# Tuning a minibinder against a blue copper protein

The target is a blue (type 1) copper domain-containing protein from the Bacteroidota/Chlorobiota group.

Target sequence: MNKKNRISIVLLMGCLAITSCGKKDAATTEEPTEINETTSDEGHPAAASNVLVITGDDQMQFNTKELRAEAGKPITLTLKHIGKIPKQAMGHNIVILQEGTNEADFAVKAAAAQETDYIPASEKSSIIAHTKLLGGGEQDTIEFTIDKKGTYNFLCSFPGHFAMMKGVLIVE

Starting binder sequence: DKKELEKYLKKYFPDFSEETYEDLAEELLKAKEQGNKKAVINIAGSLFRSFSKKKFKKYLKEFLKWFFKQ

The predicted pose of the binder on its target:
């Protein structure tokens, strides 16, 4: 397995536009420009606390089964539907459940709640927060706070999606 | 039974993991045991919607007929 070429980043030889090429010069000037910018961002300090992003796709998957947040501070959670299939056929939301909620029982009740986009009215006391139901290309952001440290289950409540779209929010 | 339902699902959706077949079968059976026909129809409808419109209608009807006869 010699996959070194995958990283064939040979690039770097300074300067290079094409590096190879095209760049002559002599001596010229460098540009600071552009940036060889580093990184700016390694610094992405903007990824500050309690700002969470999770995606759902056309294969009925969240991109992660675990989210982490700090207790007592507002959580900003964005769900992005990165697929193309419309809401009626491949809808996604994320529902954050109170501790102790039976997920499978919740999911069955949710699957019957088409009129409320699969948020069952009888179970609202079990829901800490939920996004809207999204179709492909859409996103929604919710803000909520959890004061008590613990592990909180999350799921997609669209019928049948719970089997593959569930995970935990660890509040620490 | 749950294993028979898992085999049924695997015939039409061969690319799911075994855990997914188990979880889907459990959810469908729980909905049926609770008399929640609407949940069964919506879950199955969601799964079979991945097929063409003609196959969707045919396969969903066949599944529901089989499942509620069990």
């Amino acid at each position: 397995m010699n996959k070194k070429n995958r990283i064939s980043i040979v690039l770097l030889m300074g300067c290079l536009a094409i590096t190879s090429c095209g760049k002559k010069d002599a001596a010229t000037t460098e540009e600071p420009t552009e940036i060889n910018e580093t990184t700016s961002d390694e610094g992405h300090p903007a990824a500050a606390s309690n700002v969470l992003v999770i995606t759902g796709d056309d294969q009925m998957q969240f991109n992660t089964k675990e989210l982490r947040a700090e207790a007592g501070k507002p959580i900003t959670l964005t769900l992005k539907h990165i697929g193309k299939i419309p809401k009626q056929a491949m809808g996604h939301n994320i529902v954050i459940l109170q501790e102790g909620t039976n997920e499978a029982d919740f999911a069955v009740k949710a699957a019957a709640a088409q009129e409320t986009d699969y948020i069952p009215a009888s179970e609202k006391s079990s829901i800490i927060a939920h996004t809207k139901l999204l179709g492909g290309g859409e996103q929604d952001t919710i803000e909520f706070t959890i004061d008590k440290k613990g592990t909180y289950n999350f799921l997609c409540s669209f019928p049948g999606h719970f089997a593959m779209m569930k995970g935990v929010l660890i509040v620490e | 039974d749950k294993k028979e339902l898992e085999k049924y699902l695997k015939k039409y959706f061969p690319d799911f993991s075994e855990e997914t077949y188990e979880d889907l079968a459990e959810e469908l059976l729980k909905a049926k045991e609770q008399g929640n026909k609407k949940a069964v129809i919506n879950i199955a409808g969601s799964l079979f919607r991945s097929f063409s419109k003609k196959k969707f209608k045919k396969y969903l009807k066949e599944f529901l007929k089989w499942f509620f006869k069990q």

All structures and binding effects here come from computation, not from measurement.

## The contact face of helices 2 and 3

What does F16M/E27D/A39S do to the starting binder? Its F16 rests on target M60 and M164, its E27 grazes the surface around target F162, and its A39 sits against target V108 and A111.

Prediction: A large loss, with no reliable placement of the binder. Three parts of the interface change together, so the blame cannot be assigned to any one.

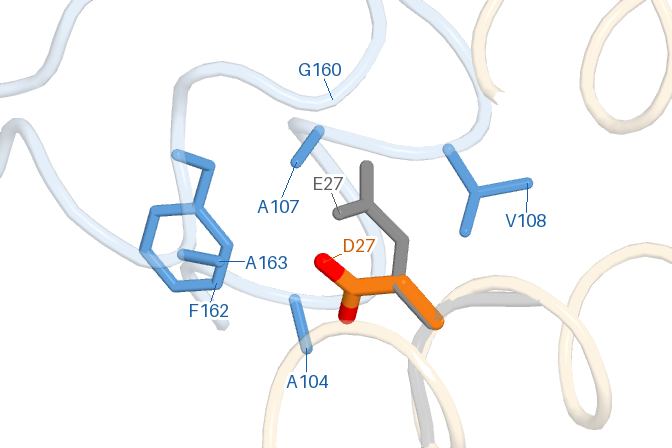
E27D overlaid on the earlier pose, with the old side chain in gray, the new in orange, and target residues including A107, V108 and F162 in blue. Here and below, any dashes link polar atoms that lie close in one sampled model; a bond that most other predictions lack is treated as absent in the text.

How about D23E/A39L? Binder D23 touches target A163 and forms a salt bridge with target K166, while A39 meets the target helix carrying V108 and A111.

Prediction: The pair is computed to be strongly unfavorable. The binder docks differently, with E23 reaching target Q61, K65 and M164, and L39 finding no lasting partner. Leucine may be too big for the alanine's space.

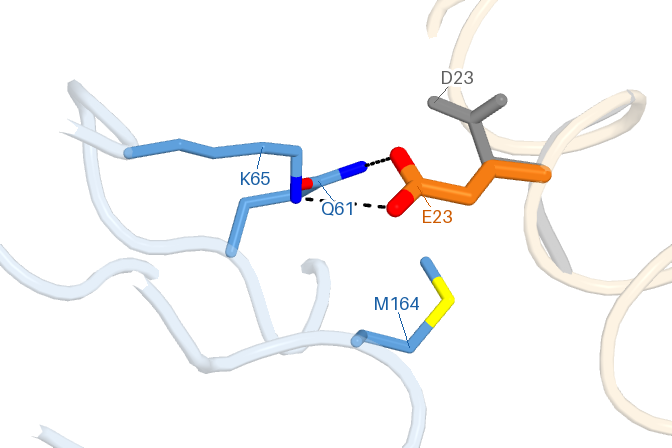
D23E beside target Q61, K65 and M164, with the old binder overlaid on the new pose.

What happens with K30M/N42I/S46Y? Binder K30 forms a salt bridge with target D105, and N42 and S46 hydrogen-bond to the target backbone at A111 and P159, respectively.

Prediction: These mutations are expected to hurt. All three polar links disappear. Y46 instead bonds to the backbone of target Q88 and lies against F158 and P159, while binder Q34 bonds to target D105. The replacements apparently fall short of what is lost.

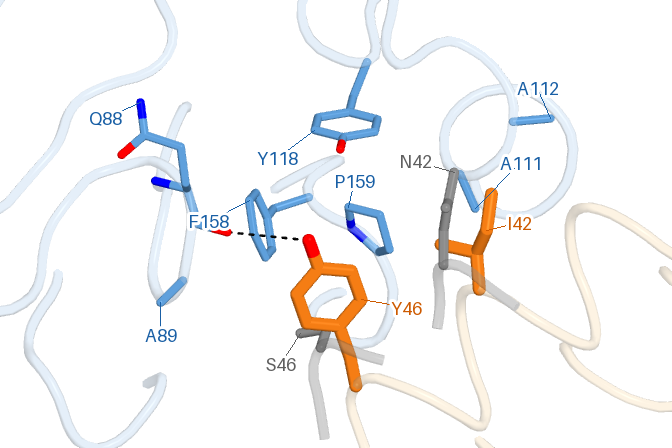
S46Y and N42I among target residues including Q88, A111, F158 and P159.

What does L24I/E27R bring? Binder L24 lies against target G160 and A163, which E27 also brushes.

Prediction: A large loss, and no dependable docking. A branch next to the backbone at 24 or a long, positive side chain at 27 could disturb the fit, but the variant does not separate them.

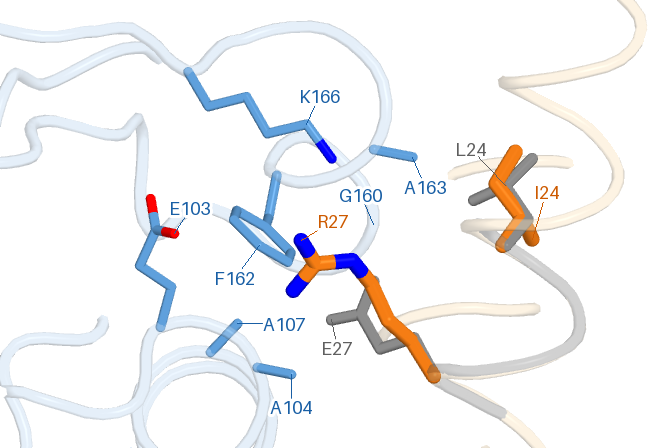
E27R and L24I overlaid on the earlier pose, near target G160, F162, A163 and K166.

Does S50A matter? Binder S50, in helix 3, has no consistent contact with the target.

Prediction: The mutation is computed to be unfavorable. A50 just reaches target M90, while binder K38 loses its salt bridge to target E115 and binder A39 leaves target V108. These distant effects suggest a shift in how the helix sits.

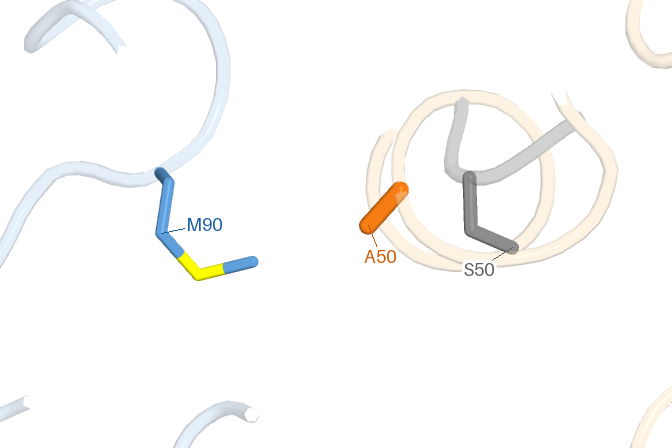
S50A next to target M90, with the old binder overlaid on the new pose.

How does L24R/E27R/N42H fare? Binder L24 and E27 face target G160 and A163, and N42 bonds to the backbone of target A111 while touching P159.

Prediction: It is expected to hurt badly, and no trustworthy complex emerges. Two arginines add bulk and positive charge to helix 2, and histidine may not preserve the backbone bond. Any of these could contribute.

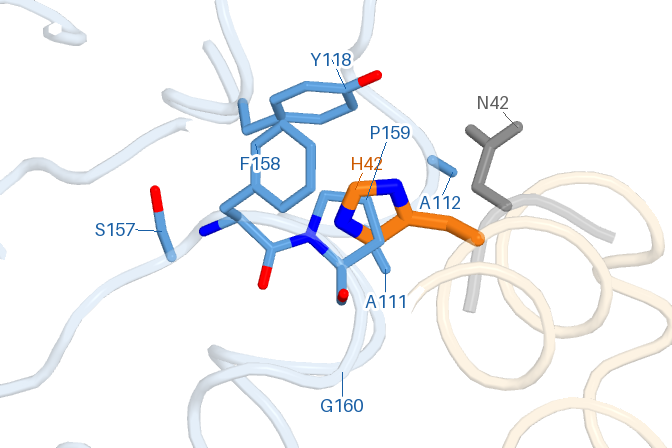
N42H overlaid on the earlier pose, near target A111, Y118 and P159.

What about L24E alone? This puts a negative charge where the binder's leucine meets target G160 and A163.

Prediction: A gain, and L24E is carried forward in the best design so far. E24 touches the same two residues, so the contacts do not explain the result. One possibility is that an acidic side chain suits the neighborhood of the target's positive K166.

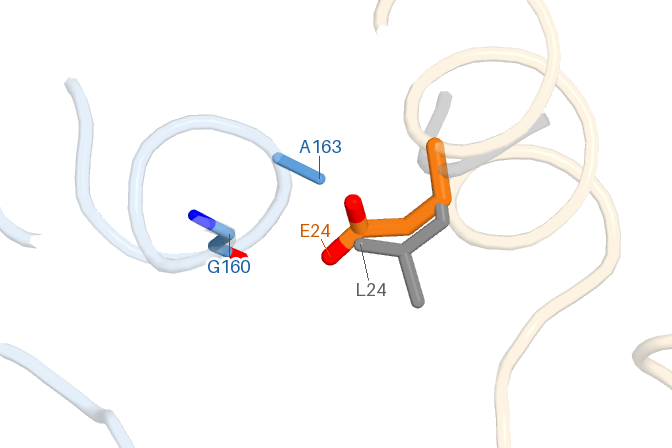
L24E against target G160 and A163.

What follows from E24H/A31Y? The binder's new E24 sits on target G160 and A163, and its A31 on target V108.

Prediction: The variant is computed to be highly unfavorable, with no clear binding position. Tyrosine may crowd a spot that fits alanine, and histidine removes the charge just acquired. The design keeps E24 and A31.

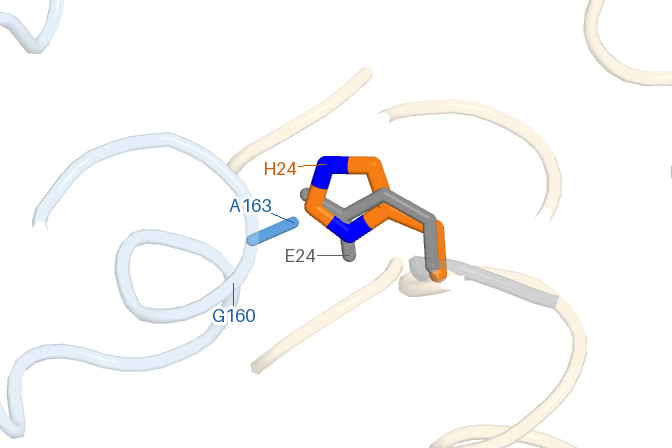
E24H overlaid on the earlier pose, beside target G160 and A163.

## Helix 3 and the edge of the interface

What does D15E/I43V/F51A change? Binder I43 contacts target A111, P159 and G160, whereas D15 and F51 have no regular partner on the target.

Prediction: The combination is expected to help, and all three mutations stay. V43 keeps target P159 and G160 but not A111. Binder F16 meets target M164, binder E19 pairs with target K166, and binder D23 reaches target F162, while binder K30 leaves target V108. Smaller side chains may let the helices settle differently, though no single mutation can take the credit.

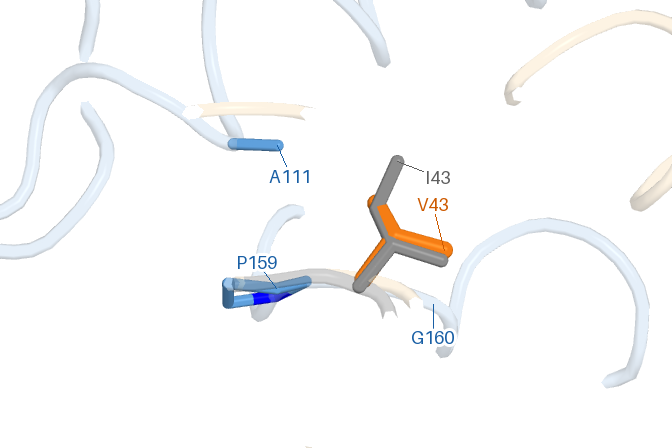
I43V with target A111, P159 and G160.

What is the effect of S52Y/F56W? Binder S52, in the loop after helix 3, and F56, in helix 4, both lack lasting target contacts.

Prediction: A gain, so both join the best design so far. Neither new ring holds on to the target. Binder N36 picks up target V108, and binder L47 lets go of target G160. That exchange hardly explains the gain, which might arise within the binder's own fold.

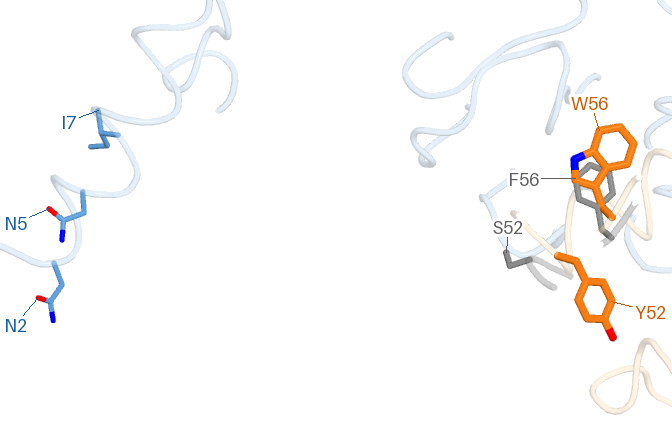
S52Y and F56W with target N2, N5 and I7.

Where does S50A/K53P lead? Binder S50 now skims target M60, A89 and M90, and the loop residue K53 makes no sustained contact.

Prediction: Essentially no change, and neither mutation is kept. A50 still skims target M60 and M90, and P53 stays unengaged. Binder L47 gains target M60 and G160 as binder N36 loses target V108. The earlier cost of S50A seems to depend on the surrounding sequence.

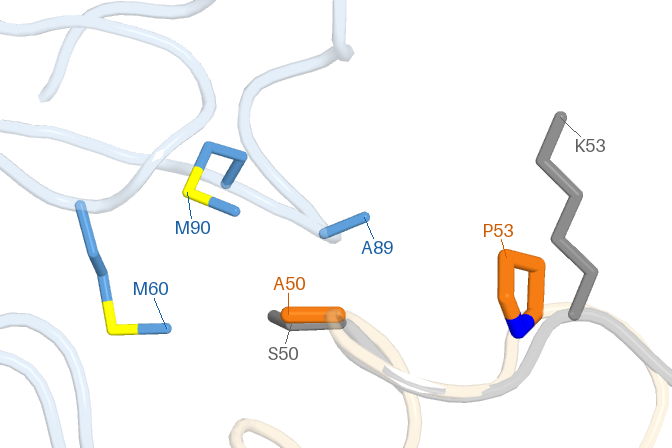
S50A and K53P with target M60, A89 and M90.

And K53P by itself? It replaces a binder lysine that has no stable hold on the target.

Prediction: The mutation is computed to be about neutral and is left behind. P53 finds no partner either, although binder L47 meets target G160. The loop appears to tolerate a stiffer backbone without profiting from it.

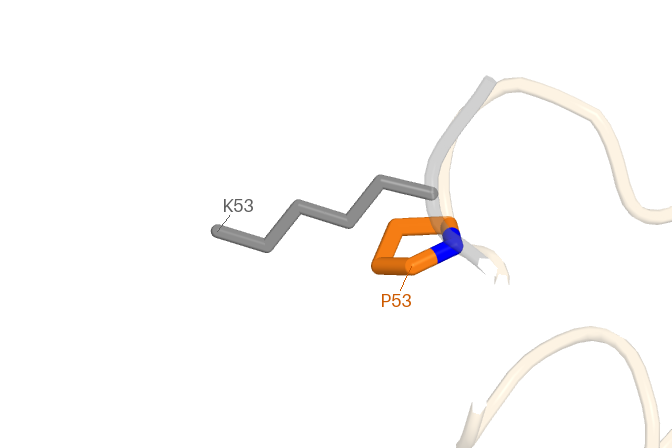
K53P, with no target residue near enough to draw.

How does the interface respond to A31F/A39R/S50D? Both binder alanines touch target V108, with A39 also on target A111, and S50 lightly contacts target M60, A89 and M90.

Prediction: A large loss, leaving the binder's position unresolved. Two big side chains probably cannot fit where two methyl groups meet the target helix. A charge beside the target's methionines may add to the cost.

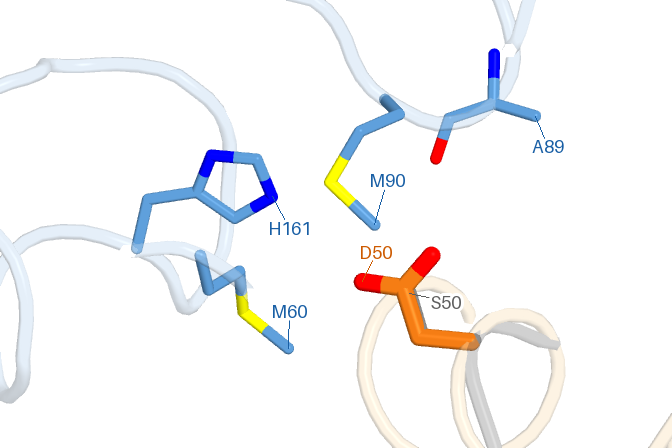
S50D overlaid on the earlier pose, near target M60, A89, M90 and H161.

What comes of T20V/S50A? Binder T20 leans on target M164, and S50 sits at the fringe of target M60, A89 and M90.

Prediction: Little difference is expected, and the pair is not adopted. V20 touches target A163 as well as M164, and A50 grazes target M60 and M90. Binder L47 gains target G160, but binder N36 loses target V108. Valine resembles threonine in shape, which may be what counts here.

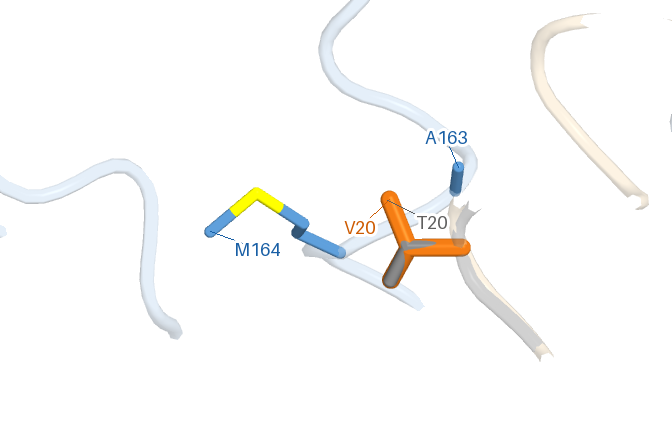
T20V by target A163 and M164, with the old binder overlaid on the new pose.

Does K54G make a difference? Binder K54 is another loop residue without a persistent target contact.

Prediction: No appreciable change, so K54 stays. Glycine makes no lasting contact either, suggesting that this side chain contributes little to the interface.

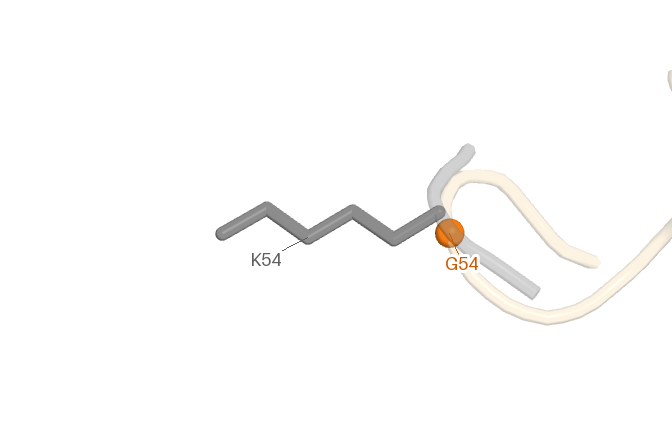
K54G, with no target residue within drawing range.

## Against the target helix around V108

What does A39V do on its own? It adds two methyl groups to the binder alanine that touches target V108 and A111.

Prediction: This is computed to be strongly unfavorable. V39 contacts target A111 and A112 but no longer V108. Binder N36 also loses target V108, and binder K38 loses both its packing and its backbone hydrogen bond at target A112. Even this modest bulk seems to wedge the helices apart, consistent with the losses in variants carrying leucine or arginine here.

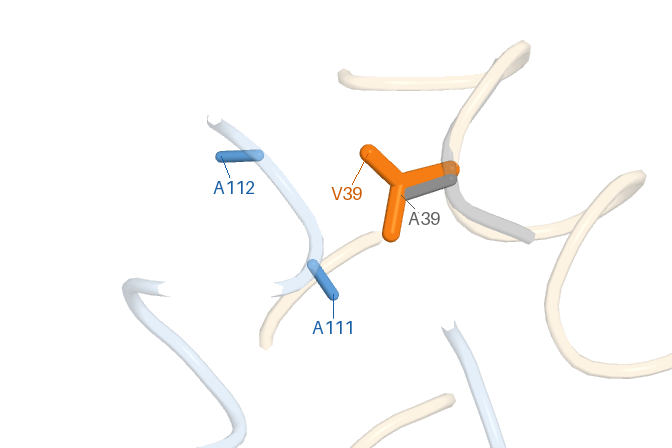
A39V at target A111 and A112, with the old binder overlaid on the new pose.

How does E27V compare? It swaps the binder glutamate resting on target F162 for a shorter, nonpolar side chain.

Prediction: About even, and E27 is retained. V27 keeps target F162 and adds A104 and V108, while binder L47 gains target G160. However, binder N36 leaves target V108, and binder K38 loses its bond to the backbone of target A112. The gains and losses plausibly cancel.

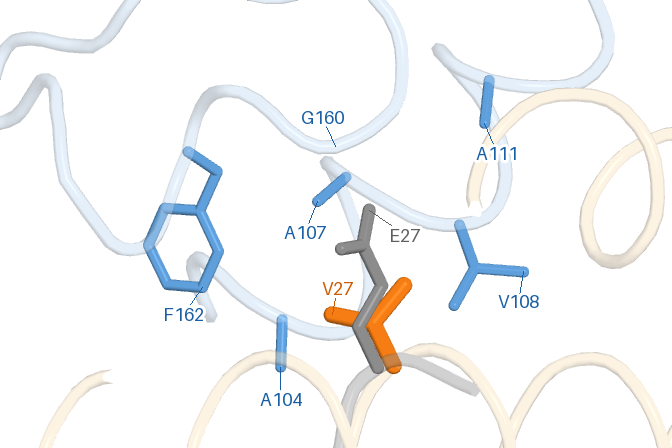
E27V among target residues including A104, V108 and F162.

## The whole interface

The best design overall carries D15E/L24E/I43V/F51A/S52Y/F56W. It shows a large predicted gain over the start, and its interface is modelled with confidence.

Final binder sequence: DKKELEKYLKKYFPEFSEETYEDEAEELLKAKEQGNKKAVINVAGSLFRSAYKKKWKKYLKEFLKWFFKQ

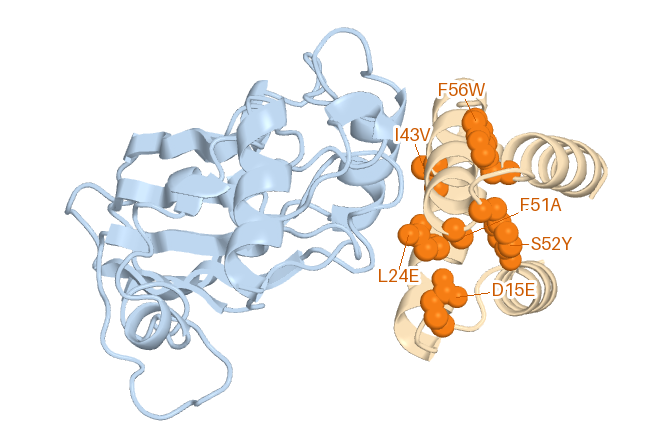
The final complex, with the target in pale blue, the binder in pale orange, and side chains that differ from the start as orange spheres.

The predictions favor a binder that brings small side chains close to the target. Alanine at binder position 39, facing target V108 and A111, is the clearest case: every variant replacing it suffers a large predicted loss, though only valine is tested alone. Alanine at 31 and valine at 43 fit the same picture, on evidence from combined mutations.

Around this center, the predictions favor well-placed polar groups. Binder K38, N42 and S46 hydrogen-bond to the target backbone at A112, A111 and P159, respectively, and binder D23, K30 and K38 form salt bridges with target K166, D105 and E115. Glutamate is preferred to leucine at binder position 24, while 27 accepts glutamate or valine. Binder F16 and T20 cover target M164. The aromatic pair at 52 and 56 is expected to help without lasting target contact.

The changes to avoid, by these predictions, are added bulk at 39 and, less certainly, large rings at 31, arginine at 24 or 27, and trading the polar links at 30, 42 and 46 for greasier side chains.